Target, a DUF6943 family protein from Flammeovirgaceae: MYLIQSYSVNSSLQADFYIQSKGVNAGKPMREPSANCFIVLTDRSQLLPDYFYYMVLAAFNTGIFRKYLSGSVIPFLTQKDFSKALLEYYKRGG

Starting minibinder: QKKKEVKKKILKLQKKSAEKMKKAKSNEEMQKIGEEFAEEVIELAEENPELYDEILAFLKFVQ

Co-folded model of the target and the binder:
């Protein structure tokens, strides 16, 4: 349905949107890339990118991703923990 | 084909939800929009019992 991976400035992949990967706001979806973000690709035949963008934003606004941050000096969110947090939020109905 | 027609309806529901979310003014409003989407997907599943589990999978981001 969707794929996330680390952003690379050298990649020719056209992302549907971006997710911040470092800092206390890790998990925040963005329309523009940053140095520390994930790219998002959706299968548009099953999951519209604008719909998924707002699904991620809704989860982020609850603070769910803060539970999943790693690191002591600069917090960061792994791809695996992003997926876990998102599933936790929507498994419980929101 | 019925499966293809149902997928089209789900994409229309996703688009409707995204457009409402874009206009939402609070986290509470976004939550209500998500609940509305879930209710519409459940209704579609009830209307198509042979595809029930397949339709509900769209609520969990799984295939």
């Amino acid at each position: 349905m969707y794929l996330i991976q680390s952003y690379s400035v050298n990649s020719s992949l056209q992302a549907d949107f971006y997710i911040q990967s470092k800092g206390v706001n890790a998990g925040k979806p963005m329309r523009e890339p940053s140095a520390n973000c994930f790219i998002v690709l959706t299968d548009r035949s099953q999951l519209l990118p604008d719909y998924f963008y707002y699904m991620v934003l809704a989860a982020f606004n609850t603070g769910i991703f803060r539970k999943y941050l790693s690191g002591s000096v600069i917090p960061f969110l792994t791809q695996k923990d992003f997926s876990k947090a998102l599933l936790e939020y929507y498994k419980r109905g929101g | 084909q019925k499966k293809k027609e149902v997928k089209k309806k789900i994409l229309k529901l996703q688009k409707k939800s995204a457009e409402k979310m874009k206009k939402a003014k609070s986290n509470e409003e976004m939550q209500k929009i998500g609940e509305e989407f879930a209710e519409e997907v459940i209704e579609l599943a009830e209307e198509n019992p042979e595809l029930y589990d397949e339709i509900l999978a769209f609520l969990k981001f799984v295939q």

Every structure and outcome here comes from computation, so "better" and "worse" describe predictions, not measured affinities.

## Step 1: Positions 27 and 61

The binder changes N to S at position 27 and F to L at position 61, and predicted affinity is higher. In helix 2, S27 gives up a hydrogen bond to target N61. In the binder's tail, L61 keeps target L47 and M55, trading Y2, F52 and Y90 for L86. Leucine may fit this hydrophobic patch more easily, but the mutations aren't tested separately. Both enter the current lead.

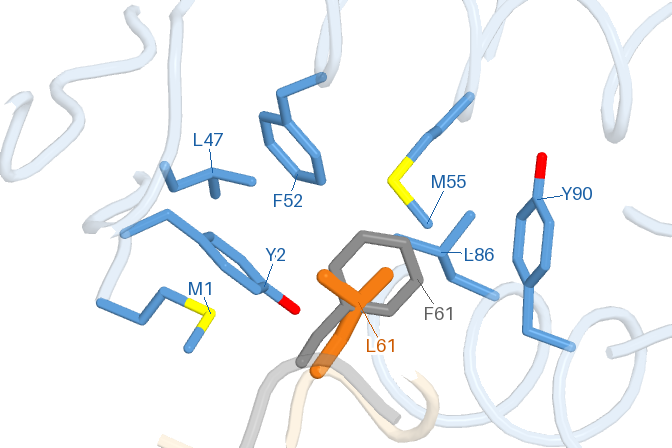
F to L at position 61 near target L47, M55 and L86, with the old side chain gray, the new one orange and target residues blue. Dashes in these pictures mark polar contacts in a single prediction; the description keeps to bonds found in a majority of the models.

## Step 2: Positions 22 and 58

K to L at position 22 and F to Y at position 58 bring a large predicted loss. Position 22 still rests on target Y54, and position 58 on M1 and Q46, so the contacts don't explain it. Neither mutation is kept.

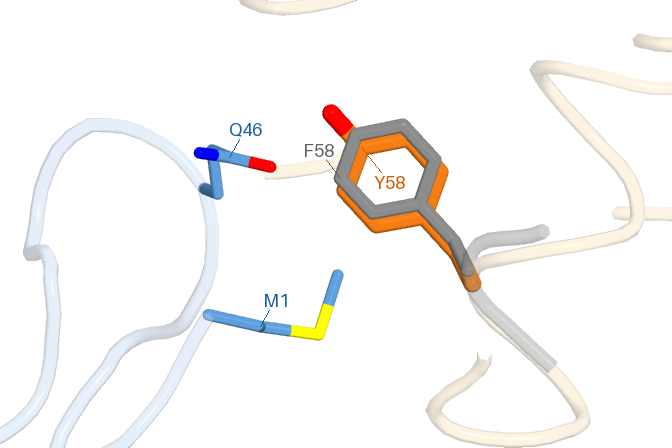
F to Y at position 58 beside target M1 and Q46.

## Step 3: Positions 15 and 18

With K to F at position 15 and A to R at position 18, the design ranks far worse. Originally, K15 grazes target L48 and A18 sits against target D50 and Y51. The variant has no reliable docked position. Arginine may be too bulky for alanine's space, though the phenylalanine could also be responsible.

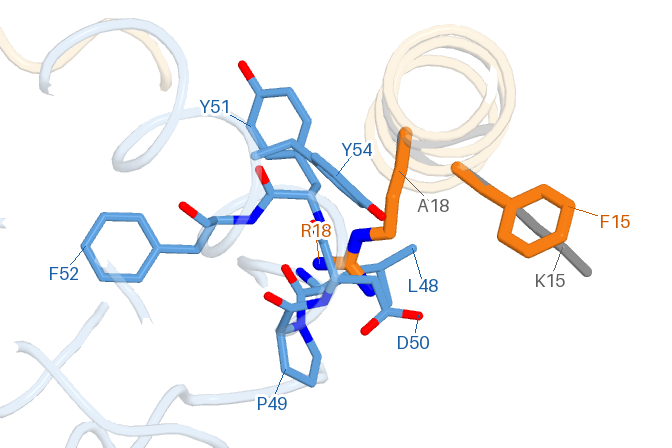
The mutations to F15 and R18, overlaid on the earlier pose near target L48, D50 and Y51.

## Step 4: Position 38

A to K at position 38 leaves predicted affinity about the same. Alanine has no lasting contact, whereas lysine reaches target Y90 and G93 and hydrogen-bonds to the Y90 backbone. Binder Q31 also gains bonds to target Y89 and the A58 backbone. Extra contacts don't guarantee a gain, and the current lead keeps alanine.

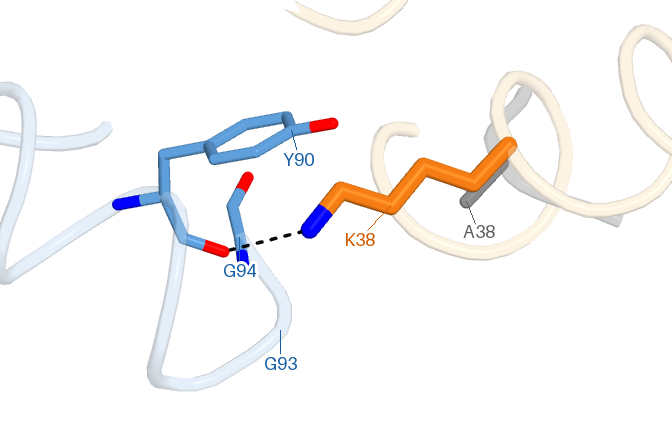
A to K at position 38 near target Y90 and G93.

## Step 5: Position 17

Changing S to Q at position 17 is expected to hurt. Both residues lie against target Y51, so the contacts offer no clear cause. The longer side chain may be harder to accommodate beside the ring, and serine stays.

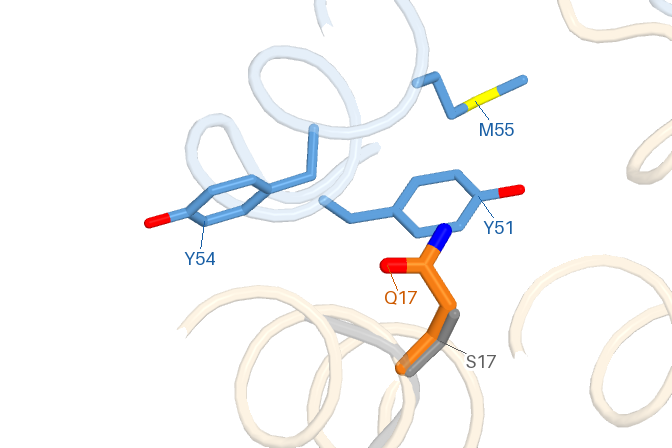
S to Q at position 17 beside target Y51.

## Step 6: Positions 27 and 37

S to N at position 27 and F to Y at position 37 make little predicted difference. The restored asparagine hydrogen-bonds to target N61, side chain and backbone, while Y37 meets target Y51 as phenylalanine does. The binder's tail also gains bonds to target M1 and S83. Neither mutation is adopted, but the tie hints that position 61 mattered more in step 1.

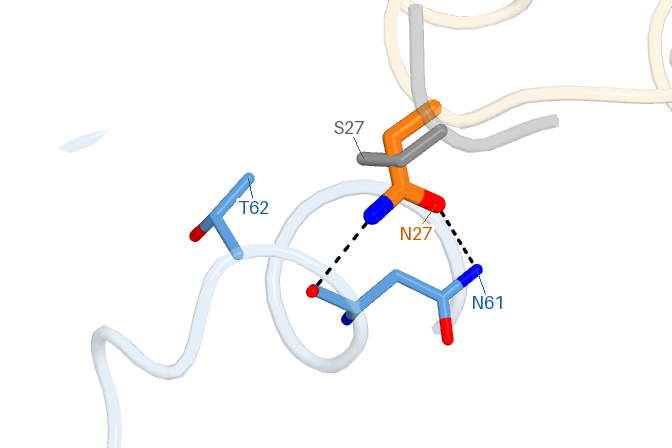
S to N at position 27 near target N61 and T62.

## Step 7: Position 14

Q to M at position 14 is predicted to impair binding severely. Methionine preserves the contacts with target L47, L48 and Y51 but loses glutamine's hydrogen bonds to the backbone of Q46 and L48. This lone mutation suggests that helix 1 relies on the amide to satisfy that target loop's polar backbone.

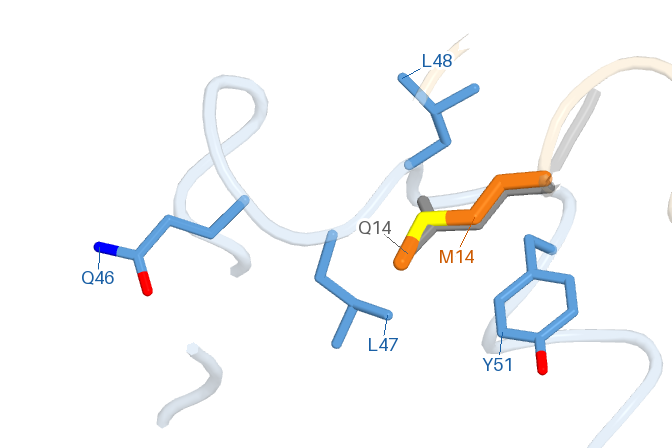
Q to M at position 14 among target Q46, L47, L48 and Y51.

## Step 8: Positions 11 and 58

Predicted affinity is much lower with L to M at position 11 and F to L at position 58. M11 retains leucine's partners, target S45, Q46 and L48. In helix 3, L58 loses target M1 and only brushes Q46 and L47. The missing ring is a plausible cause, though methionine may contribute.

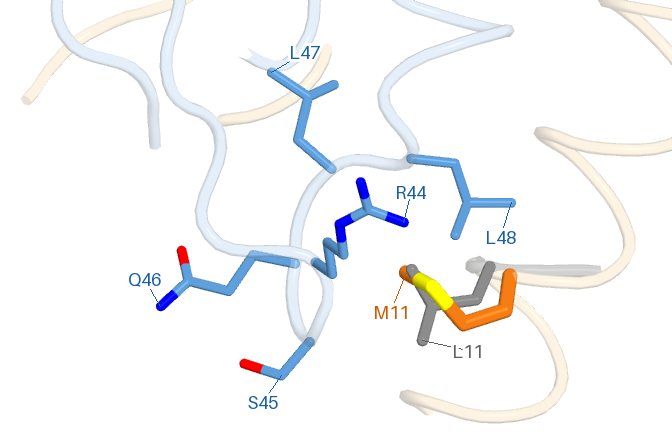
L to M at position 11 beside target S45, Q46 and L48.

## Step 9: Positions 31 and 59

The design ranks worse with Q to L at position 31 and L to G at position 59. Position 31 stays in faint contact with target Y89, while position 59 swaps marginal contacts with Y90 and G94 for one with Y51. These shifts explain little, though glycine could destabilize helix 3.

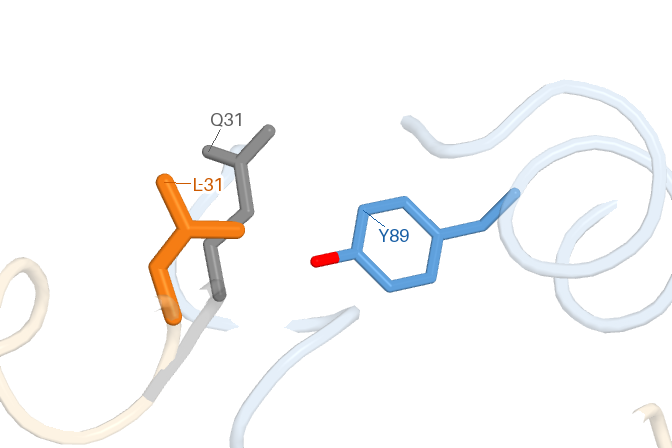
Q to L at position 31 near target Y89.

## Step 10: Positions 14 and 58

Q to R at position 14, together with F to I at position 58, gives a steep predicted loss. The variant cannot be placed reliably on the target. It lacks both the amide that bonds to the backbone of target Q46 and L48 and the ring against M1 and Q46, and either absence could matter.

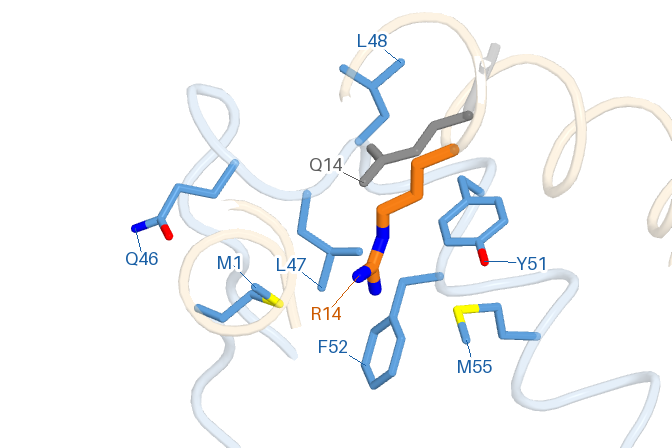
Q to R at position 14, overlaid on the earlier pose near target Q46, L48 and Y51.

## Step 11: Position 61

L to I at position 61 ranks about level with the current lead. Isoleucine keeps target M55 and L86 and exchanges L47 for F52 and Y90. This hydrophobic patch appears to accept either branching pattern, and leucine remains.

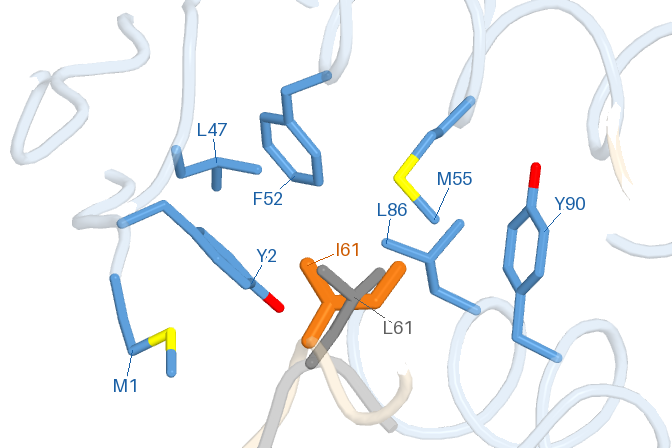
L to I at position 61 among target F52, M55, L86 and Y90.

## Step 12: Position 38

A to H at position 38 is expected neither to help nor to hurt. Histidine reaches target Y90 and G93, and binder Q31 gains the same bonds as in step 4. Filling this space again seems insufficient, so alanine stays.

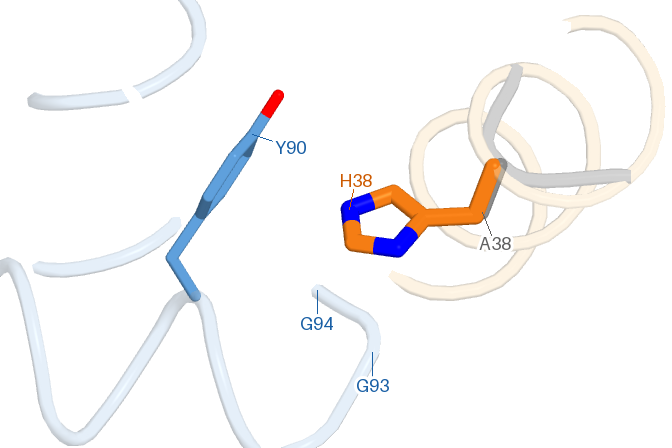
A to H at position 38 near target Y90 and G93.

## Step 13: Positions 14 and 38

Q to T at position 14 and A to Q at position 38 are expected to hurt badly. No dependable binding arrangement emerges. Since position 38 has tolerated larger residues, threonine is the likelier cause: it is probably too short to make glutamine's bonds to the backbone of target Q46 and L48.

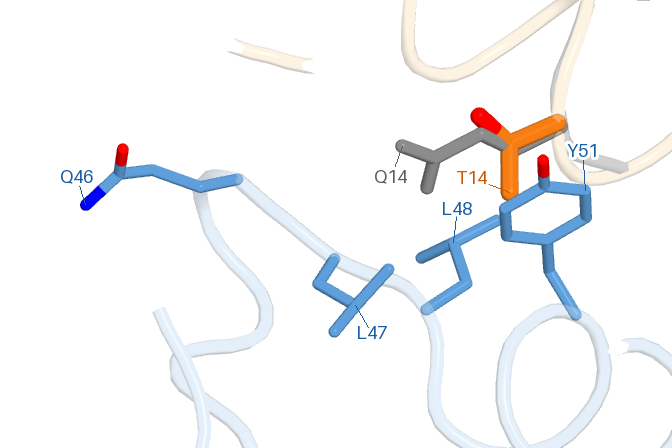
Q to T at position 14, overlaid on the earlier pose near target Q46 and L48.

## Step 14: Position 15

Predicted affinity is lower with K to I at position 15. Isoleucine leans on target L48, which lysine only skims, and binder L61 adds target F52 and Y90. However, binder Q14 loses its close packing with L48, so the new hydrophobic contact may come at an important neighbor's expense.

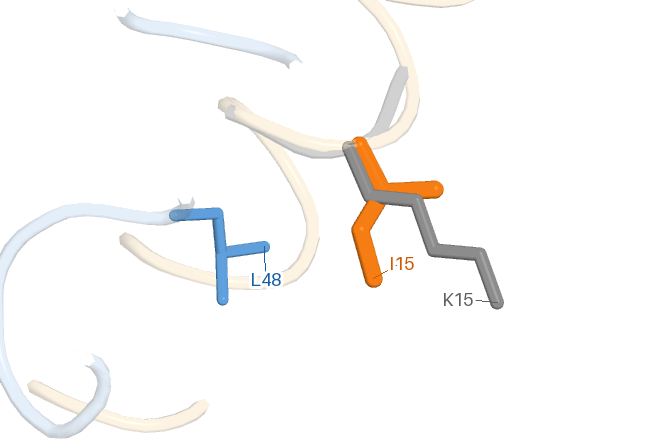
K to I at position 15 beside target L48.

## Step 15: Position 61

L to V at position 61 produces no clear predicted change. Valine holds on to target L47 but loses M55 and L86. The site seems forgiving of aliphatic size as well as shape, and the current lead retains leucine.

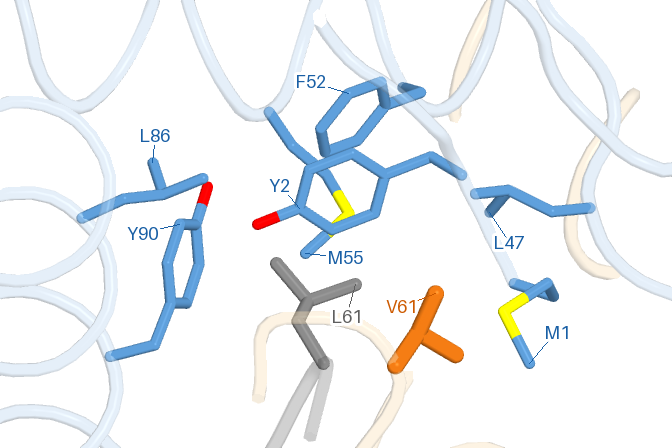
L to V at position 61 near target L47, M55 and L86.

## Step 16: Positions 34 and 37

G to I at position 34 and F to Y at position 37 are predicted to improve binding. Where glycine has no stable contact, isoleucine reaches target M55 and Y90, while position 37 stays against Y51. Binder M21, M30 and L61 also pick up target Y51, Y54 and F52, respectively. Filling a hydrophobic gap is the likeliest explanation, although I34 is never tested alone. Both mutations join the current lead.

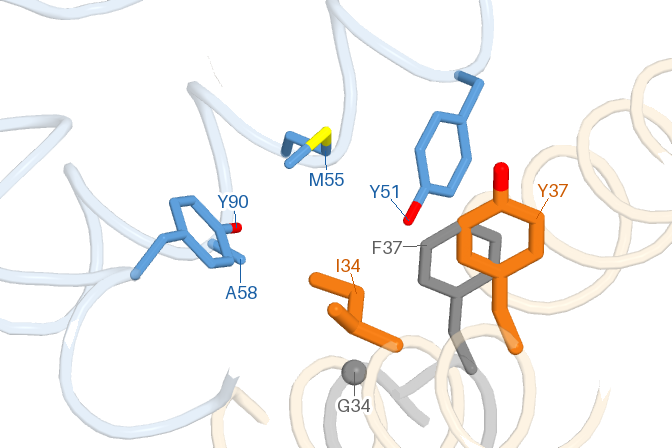
The mutations to I34 and Y37 near target Y51, M55 and Y90.

## Step 17: Position 38

A to K at position 38, made on the updated lead, yields a predicted gain. Lysine reaches target Y90 and bonds to its backbone, which alanine doesn't do. Binder S27, Q31 and I34 gain contacts with target N61, G94 and Y89, respectively, while L11 loses Q46. The same bond brought no benefit in step 4, so its value may depend on the new neighbors, I34 and Y37. K38 is carried forward.

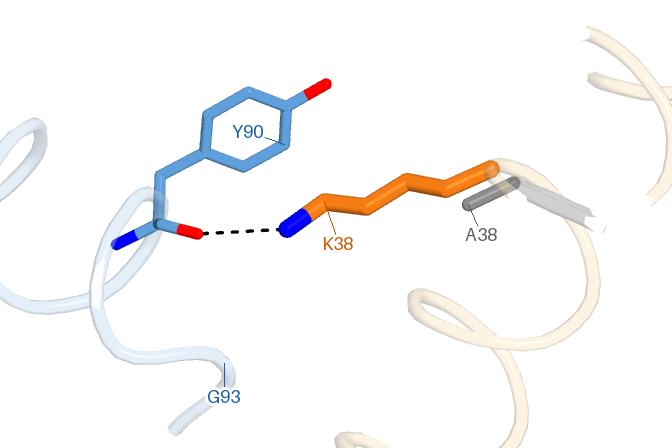
A to K at position 38 near target Y90 and G93.

## Step 18: Position 7

With K to R at position 7, predicted affinity is essentially unchanged. Arginine reaches target S45, where lysine makes no consistent contact. This peripheral touch seems to add little, and lysine stays.

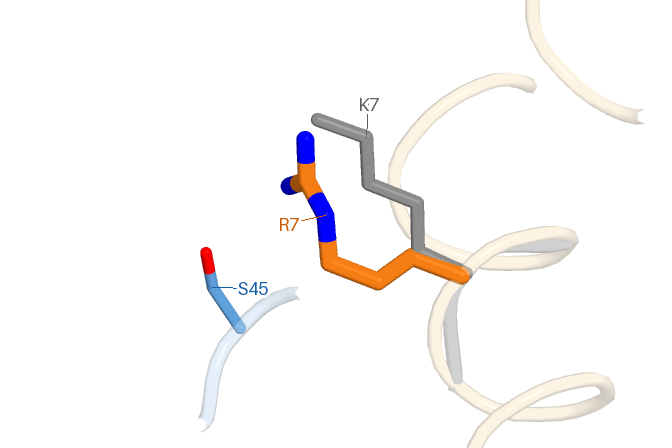
K to R at position 7 near target S45.

## Step 19: Position 38

K to L at position 38 is predicted to impair binding. Leucine touches target G94 but loses the contact and backbone hydrogen bond with Y90, and binder I34 loses target M55. In this setting, lysine's long reach and charged tip appear better suited to the end of the target's helix.

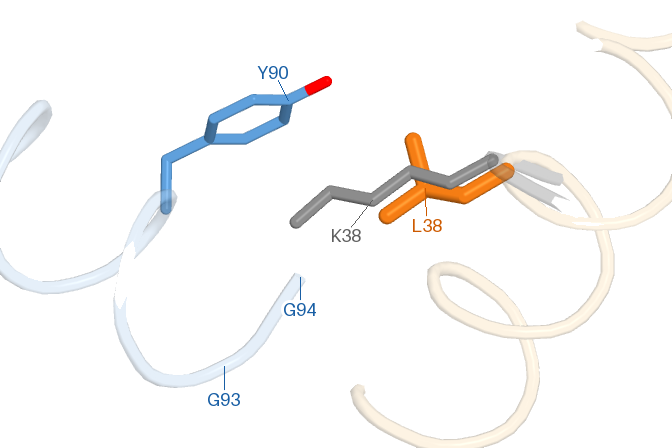
K to L at position 38 near target Y90, G93 and G94.

## What this target wants

The best design comes from step 17 and carries S27, I34, Y37, K38 and L61. It ranks far better than the start, with a confidently predicted interface.

Final sequence: QKKKEVKKKILKLQKKSAEKMKKAKSSEEMQKIIEEYKEEVIELAEENPELYDEILAFLKLVQ

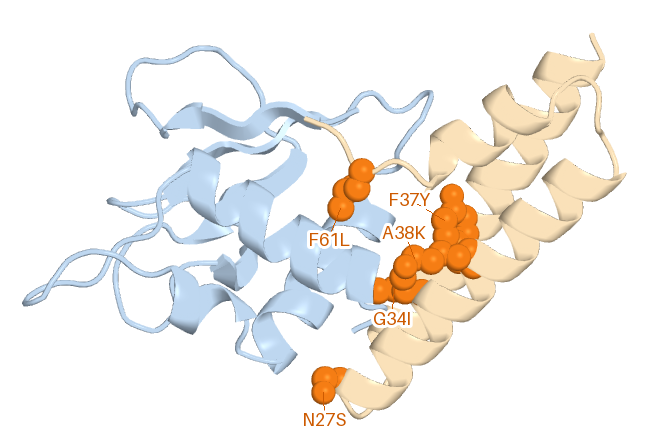
The final complex, with the target pale blue, the binder pale orange and side chains that differ from the start as orange spheres.

The predictions favor glutamine at binder position 14, bonded to the backbone of target Q46 and L48. Every variant replacing it ranks far worse. So does every variant replacing binder F58, which lies against target Q46, though those always include a second mutation. Around target Y51, they favor keeping the small S17 and A18, with phenylalanine or tyrosine at position 37.

For the hydrophobic surface around target M55 and Y90, the preferred design places isoleucine at position 34 and an aliphatic residue at 61, where leucine, isoleucine and valine rank alike. With I34 and Y37 present, lysine at 38 is expected to help, probably through its bond to the Y90 backbone.

The predictions argue against swapping those polar anchors for hydrophobic residues, placing isoleucine at 15 or enlarging position 17 to glutamine. Added contacts alone, such as those from R7 or H38, bring no predicted gain.